# Editing an antibody Fv against the regulator SutR

An isoleucine in a loop stands out at this site on SutR, a helix-turn-helix transcriptional regulator from Hyphomicrobiales: its hydrocarbon side chain lies among glutamines, serines and arginines. The binder is an antibody Fv, numbered sequentially along each chain. All structures and outcomes here come from computation, not experiment.

Target sequence: MNKAGEIEQETQQVAEAIGRDVRALRRARGLTLQALADKINRSVGYVSQIERGISNLGVDDLRKLGAALNVPIGFFLEHHDADPADRGIVVRAEARRKVGSREEGFSEELLSPDMTGSFEMLRTEIAPGATSKHLIHRPTEEAAFLVRGALEIWVEDRHYKLEPGDAFRFHDQNVRWHNPTDEPAILVWVVAPPVY

Starting Fv: VH: EVQLVESGGGLMRPGGSLKLSCAASGFTLSDYYMSWVRQTPEKRLEWVAYISLDGSLTYYADTEKGRFTISRDNAKNTLYLQLSSLKIEDTAMYYCVREEDELIMWDYWGQGTSVTVSS VL: DIKMTQSPSSMYASLGERVTFTCKASQDIENLLSWFQQRPGKSPKTLIYRADKLADGVPSRFSGSGSGQDYSLTISSLEYEDMGVYFCLQLFNLPFTFGGGTKLELK

Predicted starting complex, target first:
Amino acid sequence: MNKAGEIEQETQQVAEAIGRDVRALRRARGLTLQALADKINRSVGYVSQIERGISNLGVDDLRKLGAALNVPIGFFLEHHDADPADRGIVVRAEARRKVGSREEGFSEELLSPDMTGSFEMLRTEIAPGATSKHLIHRPTEEAAFLVRGALEIWVEDRHYKLEPGDAFRFHDQNVRWHNPTDEPAILVWVVAPPVY
Amino acid sequence: EVQLVESGGGLMRPGGSLKLSCAASGFTLSDYYMSWVRQTPEKRLEWVAYISLDGSLTYYADTEKGRFTISRDNAKNTLYLQLSSLKIEDTAMYYCVREEDELIMWDYWGQGTSVTVSS
Amino acid sequence: DIKMTQSPSSMYASLGERVTFTCKASQDIENLLSWFQQRPGKSPKTLIYRADKLADGVPSRFSGSGSGQDYSLTISSLEYEDMGVYFCLQLFNLPFTFGGGTKLELK
Repeated sequence: MNKAGEIEQETQQVAEAIGRDVRALRRARGLTLQALADKINRSVGYVSQIERGISNLGVDDLRKLGAALNVPIGFFLEHHDADPADRGIVVRAEARRKVGSREEGFSEELLSPDMTGSFEMLRTEIAPGATSKHLIHRPTEEAAFLVRGALEIWVEDRHYKLEPGDAFRFHDQNVRWHNPTDEPAILVWVVAPPVY
Repeated sequence: EVQLVESGGGLMRPGGSLKLSCAASGFTLSDYYMSWVRQTPEKRLEWVAYISLDGSLTYYADTEKGRFTISRDNAKNTLYLQLSSLKIEDTAMYYCVREEDELIMWDYWGQGTSVTVSS
Repeated sequence: DIKMTQSPSSMYASLGERVTFTCKASQDIENLLSWFQQRPGKSPKTLIYRADKLADGVPSRFSGSGSGQDYSLTISSLEYEDMGVYFCLQLFNLPFTFGGGTKLELK
């Protein structure tokens, strides 16, 4: 395959990867094709073409999709930079994709190699002193492992203080959290099904 | 009136090459995504290739990947399928098909052109 | 690849009879399913798109239904001109895939 053929093949693979990500995010958010189309002011056919990987997708449309699906635009673009030998299996620490956060002091990186799995694994960092501002209730089963730092959590009305090595699980429940320390809390967090 | 007229089919030996054309009339080809579909002698329908509006993105069925090339000349209102390294199993009636993307509907099929590959 | 399974493979029916064909997808295709009719010696013609929407010029005796993985095409009162082969197609994901067809013959 010559250099021109390699460029064309890589362009197709990027379009296909973006399309798979858009579909996975849309389904995870419980959106129909029509609902996503409405959010980005495009036709249902346009969204379908994107998800099938056969659309000439521009930067403005990526920004609209990112806003509608609550991910930064870089989420769609960073995946294609991974070493081909690693794709689908290995996520290198320097190649993690950042997932947008609705909470201040709460940041997440995707540890899963793509969005085709039945669950997603995340590296979660909760800044010193950070407290959740909202009770978050998702139709998911979630589990986490505290790697470093300390964390306080409330699952419904029950309060727990966690130390490194502790783990917790909840499903379809209201959760709050607080980092009472001067150090970041680092967790491995699993969500099933994926809902960013 | 919307019409799709395929041409360029014929009898070929294995390993040969053939270029199919699909002349569009009654609409502007550049407004539509297009596909090639084939129907085998057993009457099975198989999607072959798909092309974006300006031709910059193409996709092929795995069995044809690397042997077939879909292209479009929007100025001539014509779709093409280049068949190379033909095999006996490529024997089929070849149709071009228009997609109405707002509706996600294949709304018009051509009449077909016959390709026979035999030794 | 998404496998499309049609049943029955062939069917005999009388004029005026209600006829139903089925198409099962190997995964959820979000109603991105089309039905085509192919009369003997003719090109396929689109009947239904997006599972339940009637294409222009198609008689109202045709209707589509279903969701997720399971889809059906119904002819409410069979007419002579309805003889032929009926195919389903998913447009959810590449590669696009057809069902194997259902042949409808007059009893």

Binder residues are labelled heavy or light, and all others belong to the target. Initially, the heavy chain surrounds Ile54 and reaches Gln12, Gln49 and Asn56, the light chain faces Arg23, Arg26 and Arg27, and both touch Arg52. Each step is compared with the baseline, the best design so far.

## Light glutamate 30 to threonine and leucine 94 to phenylalanine

Once these edits are introduced, the predicted interaction weakens. In the baseline, light Glu30 in CDR-L1 forms salt bridges with Arg26 and Arg27, while light Leu94 in CDR-L3 grazes Arg52. The variant cannot be placed reliably, so its contacts are unknown, but neutral threonine could not replace that charge pairing.

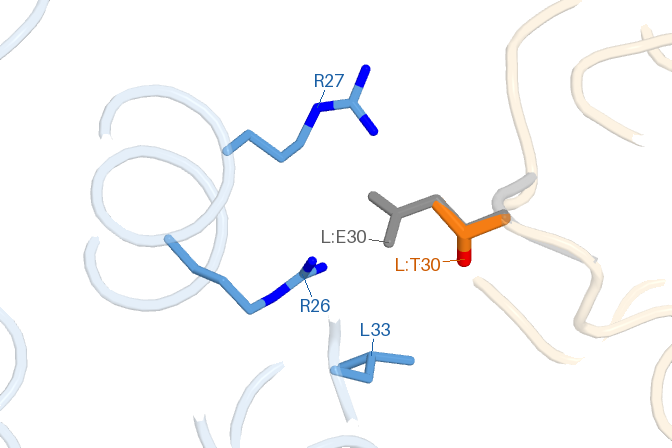
Light glutamate 30 to threonine, overlaid on the baseline pose near Arg26, Arg27 and Leu33, with the old side chain gray, the new orange and target residues blue. Each close-up shows one of several predicted models, with close polar atoms joined by dashes; a bond that most other predictions lack is treated as absent in the text.

## Heavy tyrosine 33 to glutamate, threonine 58 to alanine and isoleucine 104 to serine

Here the edits lower predicted binding. Heavy Tyr33 in CDR-H1 lies against Gln49 and Ile54, heavy Thr58 in CDR-H2 hydrogen-bonds to Gln12 through its backbone, and heavy Ile104 in CDR-H3 covers Val44, Gly45 and Ser48. No dependable pose emerges for the variant. Losing nonpolar surface at two patches is a plausible cause.

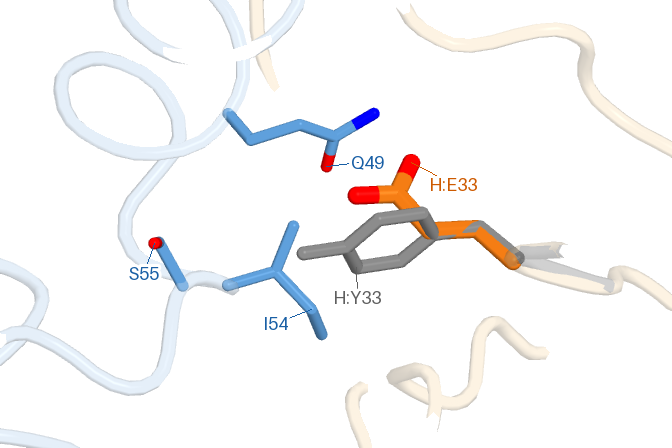
Heavy tyrosine 33 to glutamate, overlaid on the baseline pose near Gln49, Ile54 and Ser55.

## Heavy aspartate 101 to glycine

The computed effect of this CDR-H3 edit on binding is favorable, and it enters the baseline. Both residues only brush Gly45 and Gln49. Elsewhere, heavy Tyr33 gains a hydrogen bond to Gln49 as heavy Tyr50 and Glu99 lose theirs, and light Asp28 loses its salt bridge to Arg27. These contacts do not explain the gain, though glycine may relax the loop or avoid the cost of desolvating a carboxylate.

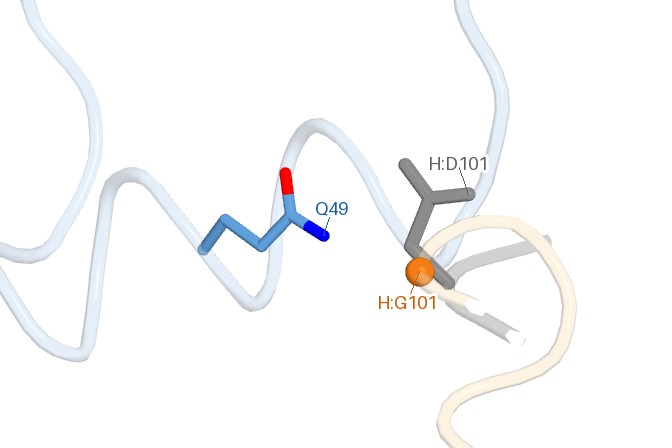
Heavy aspartate 101 to glycine beside Gln49.

## Heavy tyrosine 50 to glutamine and light phenylalanine 96 to tyrosine

Against the baseline, this variant loses heavily on predicted affinity. Heavy Tyr50 in CDR-H2 rests on Ile54 and light Phe96 in CDR-L3 on Arg52, but the variant's placement is uncertain. Glutamine may be a poor partner for isoleucine, or the added hydroxyl may lack room.

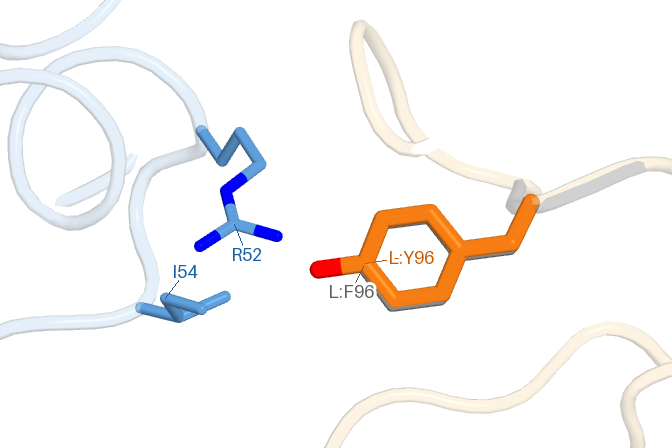
Light phenylalanine 96 to tyrosine, overlaid on the baseline pose near Arg52 and Ile54.

## Heavy tyrosine 33 to arginine and light phenylalanine 96 to leucine

Predicted affinity following these edits turns out far lower. Heavy Tyr33 packs against Gln49 and Ile54, hydrogen-bonding to the former and to the latter's backbone, while light Phe96 meets Arg52. With both rings gone, no credible pose remains. A long cation may be unwelcome at so arginine-rich a site, although its effect is not isolated.

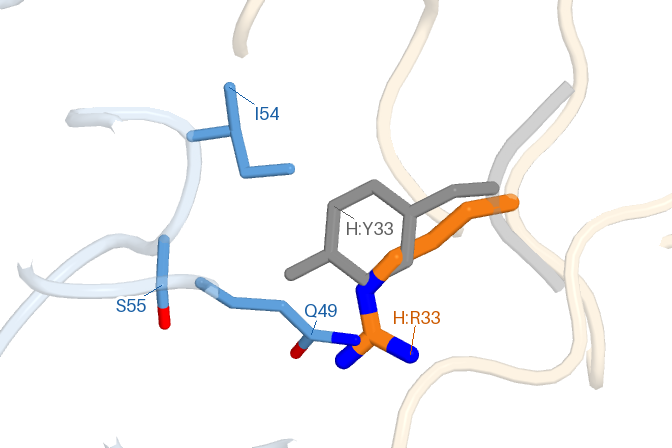
Heavy tyrosine 33 to arginine, overlaid on the baseline pose near Gln49, Ile54 and Ser55.

## Heavy tyrosine 33 to asparagine and light asparagine 93 to glutamate

Once this pair is introduced, the predicted interaction strengthens, and both edits are kept. Heavy Asn33 preserves the hydrogen bond to Gln49 but gives up the contacts with Ile54. Heavy Tyr50 now bonds to the Ile54 backbone, and heavy Tyr59 packs against Gly53. In CDR-L3, light Glu93 turns a hydrogen bond with Arg23 into a salt bridge. Either edit may drive the gain, but heavy position 33 evidently needs no ring in this setting.

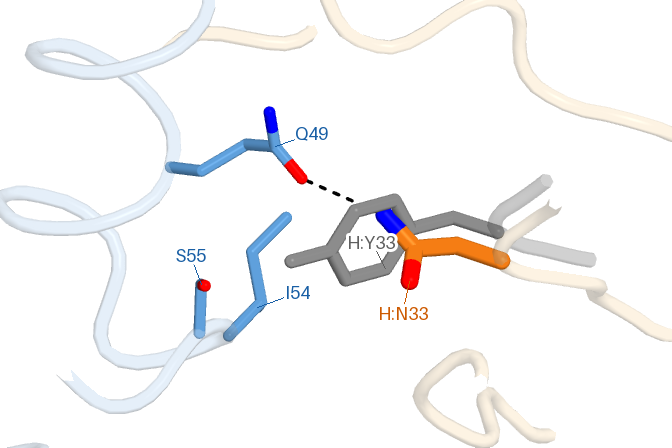
Heavy tyrosine 33 to asparagine beside Gln49, Ile54 and Ser55.

## Heavy threonine 58 to leucine and light glutamate 30 to asparagine

Here the edits sharply lower predicted binding, leaving no trustworthy pose. Heavy Thr58 bonds to Gln12 through both backbone and side chain, and leucine lacks the hydroxyl. Asparagine cannot match the salt bridges of light Glu30 with Arg26 and Arg27. Both variants that neutralize this glutamate fare poorly, suggesting that its charge matters, though each carries another edit.

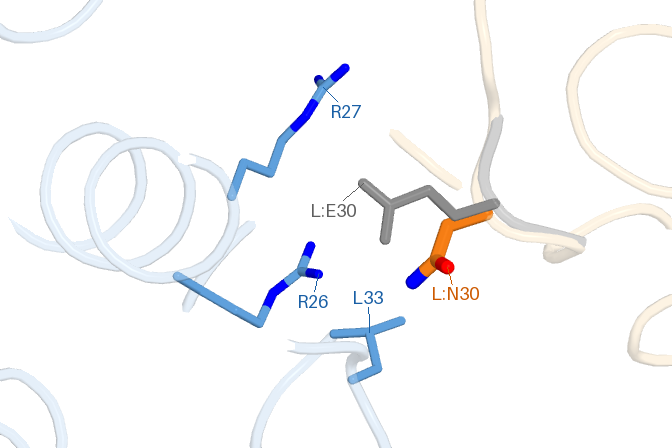
Light glutamate 30 to asparagine, overlaid on the baseline pose near Arg26, Arg27 and Leu33.

## Heavy tyrosine 59 to leucine and light leucine 91 to glutamine

The computed effect of these edits on binding is strongly detrimental. Heavy Tyr59 in CDR-H2 spans Glu16, Gly53 and Ile54 and bonds to the Gly53 backbone, whereas leucine reaches only Gln12 and Ile54. In CDR-L3, light Gln91 retains the backbone bond to Arg52. Heavy Asn33 loses its bond to Gln49, and heavy Thr58 its backbone bond to Gln12. Removing the broad ring may unsettle the heavy chain's fit, though the glutamine could contribute.

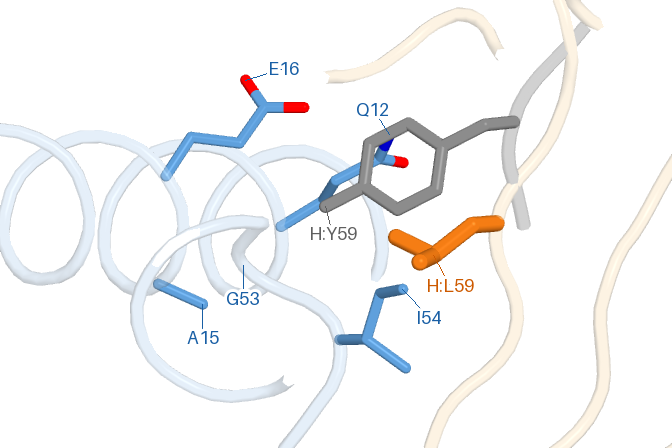
Heavy tyrosine 59 to leucine among Gln12, Ala15, Glu16, Gly53 and Ile54.

## Light arginine 50 to valine

Against the baseline, this CDR-L2 variant roughly ties on predicted affinity and is not kept. Light Arg50 touches Val44, whereas valine makes no lasting contact, and heavy Gly101 gains a backbone bond to Gln49. The arginine's contact appears dispensable.

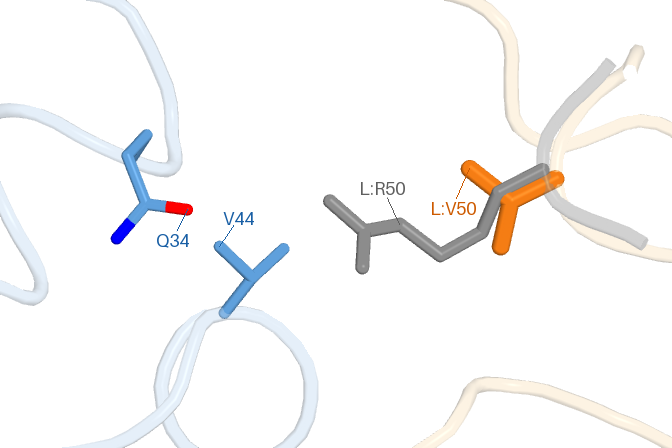
Light arginine 50 to valine near Gln34 and Val44.

## Heavy leucine 57 to phenylalanine, with light arginine 50 to isoleucine and phenylalanine 96 to glycine

Predicted affinity following these edits turns out about unchanged, so the baseline stands. Heavy Leu57 in CDR-H2 contacts Thr11, Gln12, Ala15 and Ile54 through Asn56, while phenylalanine meets Gln12, Gly53 and Ile54. Light Ile50 and Gly96 lose touch with Val44 and Arg52, respectively. Light Leu94 now packs against Arg52, which may compensate for the missing ring.

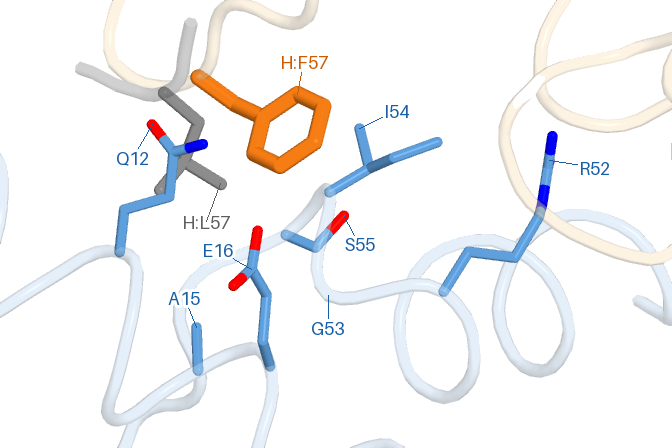
Heavy leucine 57 to phenylalanine near Gln12, Ala15, Glu16 and Arg52 through Ser55.

## Heavy glycine 101 to aspartate and light leucine 94 to phenylalanine

Once these edits are introduced, the predicted interaction weakens. Heavy Asp101 hydrogen-bonds to Gln49, which glycine only skims, and light Phe94 adds Arg52 to leucine's contact with Ile54. However, heavy Tyr50 loses its bond to the Ile54 backbone, and heavy Leu57 leaves Ser55 and Asn56. The aspartate is the likelier cause, since removing it alone helped earlier.

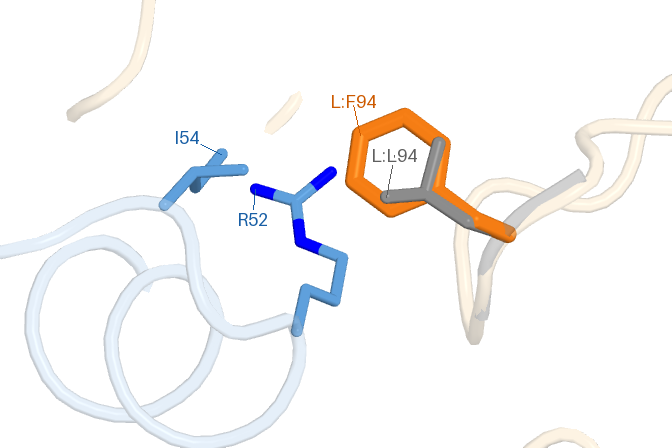
Light leucine 94 to phenylalanine beside Arg52 and Ile54.

## Heavy tyrosine 50 to isoleucine and threonine 58 to serine, with light leucine 94 to phenylalanine

Here the edits raise predicted binding, and all three join the baseline. Heavy Ile50 packs against Ile54 without tyrosine's hydrogen bond, and heavy Ser58 keeps only the backbone bond to Gln12. Light Phe94 again spans Arg52 and Ile54. Heavy Ser52 also meets Ile54, while light Leu91 loses its bond to Arg52. A better enclosure of Ile54 may outweigh the lost bonds. Light Phe94 appeared in two weaker variants, so it cannot be credited alone.

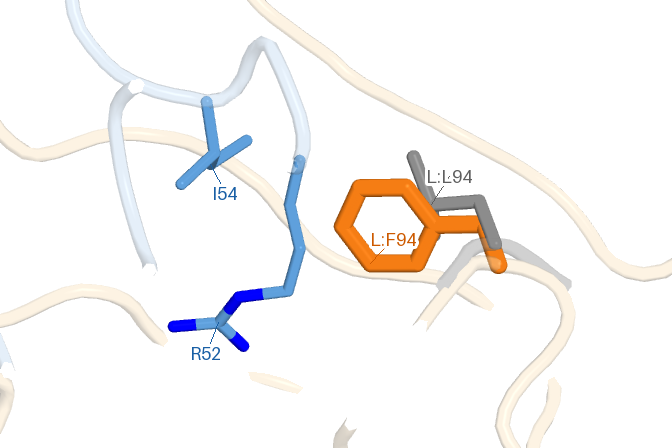
Light leucine 94 to phenylalanine beside Arg52 and Ile54.

## Light aspartate 28 to threonine

The computed effect of this CDR-L1 edit on binding is essentially neutral, and it is set aside. Both residues make only glancing contact with Arg27. With its original salt bridge already gone, the aspartate probably has little to lose.

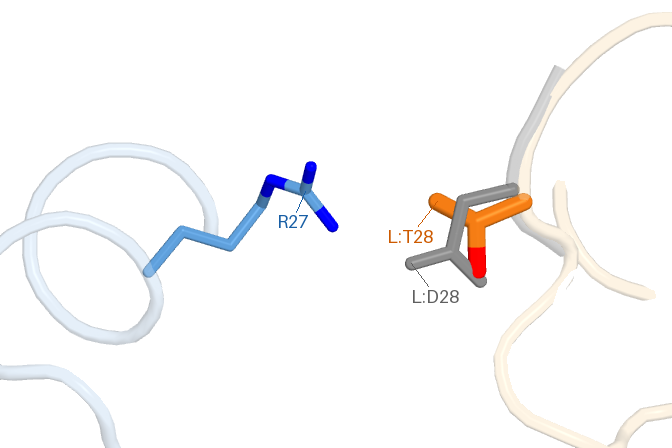
Light aspartate 28 to threonine near Arg27.

## Heavy isoleucine 104 to valine, with light leucine 91 to tryptophan and phenylalanine 94 to leucine

Against the baseline, this variant loses on predicted affinity. The shorter heavy Val104 no longer holds Val44, Gly45 and Ser48. Light Leu94 leaves Ile54 and only grazes Arg52, while light Trp91, despite its bulk, stays as marginal to Ser48 and Arg52 as leucine. Heavy Glu99 replaces heavy Asn33 in bonding to Gln49. Reduced packing at two patches is a likely explanation.

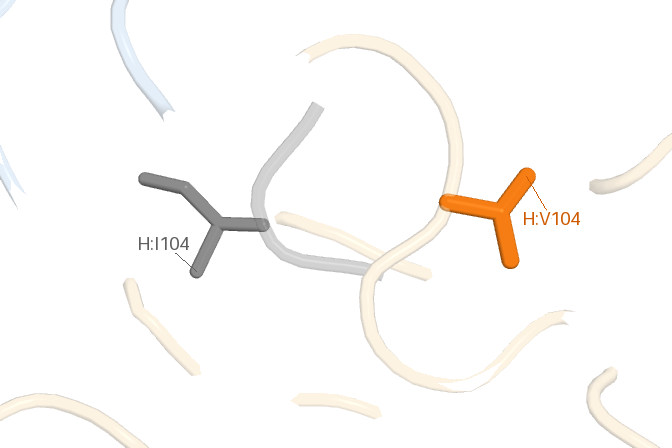
Heavy isoleucine 104 to valine, with the baseline binder overlaid on the new pose and no target residue near enough to draw.

## Heavy isoleucine 51 to tyrosine, serine 52 to glycine and serine 58 to valine

Predicted affinity following these CDR-H2 edits turns out lower. Heavy Tyr51 loses isoleucine's faint contact with Ile54, heavy Gly52 only brushes the residue that serine packed against, and heavy Ile50 also loses its hold there. Heavy Val58 keeps the backbone bond to Gln12. The enclosure of Ile54 seems to loosen, and a new bond from heavy Asp54 to the Asn56 backbone does not compensate.

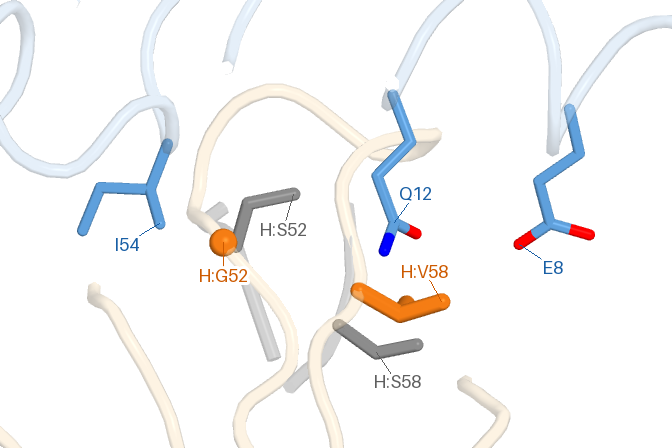
Heavy serine 58 to valine and serine 52 to glycine near Glu8, Gln12 and Ile54.

## Heavy tyrosine 59 to phenylalanine, with light leucine 91 to phenylalanine and phenylalanine 96 to glutamate

Once these edits are introduced, the predicted interaction persists nearly unaltered, and the baseline stays. Heavy Phe59 still covers Glu16, Gly53 and Ile54 but loses the Gln12 contact and the Gly53 bond, suggesting that the ring matters more than its hydroxyl. Light Phe91 restores a backbone bond to Arg52, and light Glu96 trades packing against that arginine for a salt bridge. Light Glu93 loses its bridge to Arg23, so gains and losses may cancel.

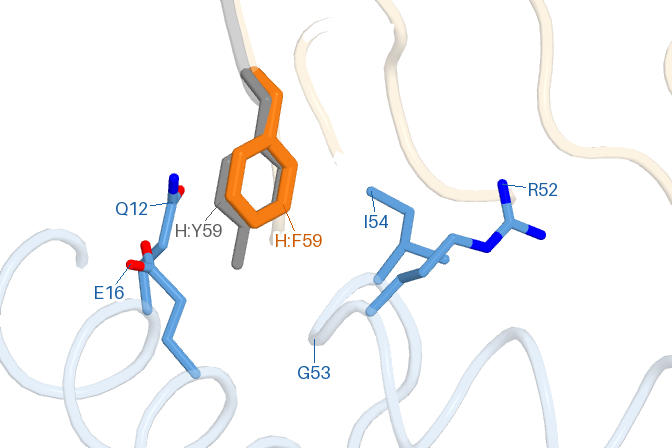
Heavy tyrosine 59 to phenylalanine among Gln12, Glu16, Arg52, Gly53 and Ile54.

## Heavy serine 56 to methionine

Here the edit keeps predicted binding about steady and is not adopted. In CDR-H2, serine's hydrogen bond to Asn56 gives way to slight contacts with Glu8, Gln12 and Asn56. That bond probably contributes little.

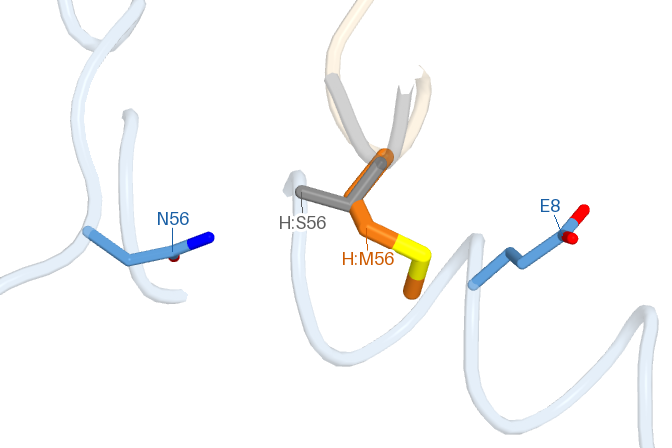
Heavy serine 56 to methionine near Glu8 and Asn56.

## The resulting design

The best design carries heavy Asn33, Ile50, Ser58 and Gly101 with light Glu93 and Phe94. Its interface is modelled with confidence, and it is predicted to bind far better than the starting Fv.

Final Fv: VH: EVQLVESGGGLMRPGGSLKLSCAASGFTLSDYNMSWVRQTPEKRLEWVAIISLDGSLSYYADTEKGRFTISRDNAKNTLYLQLSSLKIEDTAMYYCVREEGELIMWDYWGQGTSVTVSS VL: DIKMTQSPSSMYASLGERVTFTCKASQDIENLLSWFQQRPGKSPKTLIYRADKLADGVPSRFSGSGSGQDYSLTISSLEYEDMGVYFCLQLFEFPFTFGGGTKLELK

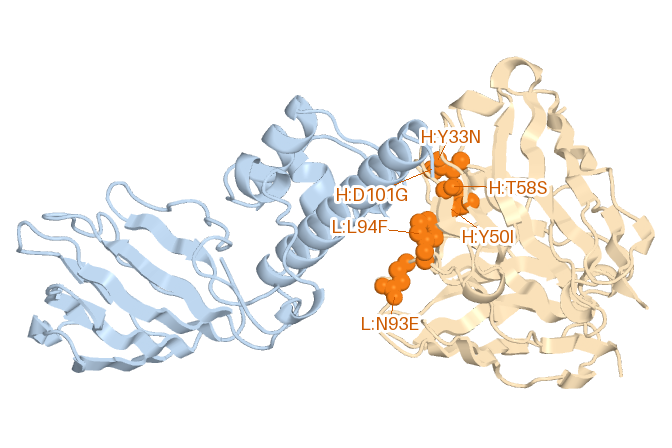
The final complex, with the target pale blue, the binder pale orange and side chains that differ from the start as orange spheres.

## What SutR wants from a binder

The predictions favor enclosing Ile54 with hydrophobic side chains at heavy 50 and 57 and aromatic rings at heavy 59 and light 94, supported by heavy Ser52. Heavy Ile104 covers a second patch around Val44. Around this packing, they favor carboxylates that reach arginines: light Glu30 for Arg26 and Arg27, light Glu93 for Arg23, and heavy Glu99 for Arg52. A small neutral amide at heavy 33 suits Gln49, heavy Ser58 meets Gln12 through its backbone, and glycine is preferred at heavy 101. Light 28, light 50 and heavy 56 appear tolerant.

The predictions disfavor aspartate at heavy 101. Less certainly, because these edits came in combinations, they discourage charge at heavy 33, glutamine at heavy 50, neutralizing light Glu30, removing the ring at heavy 59, and shortening heavy Ser52 or Ile104.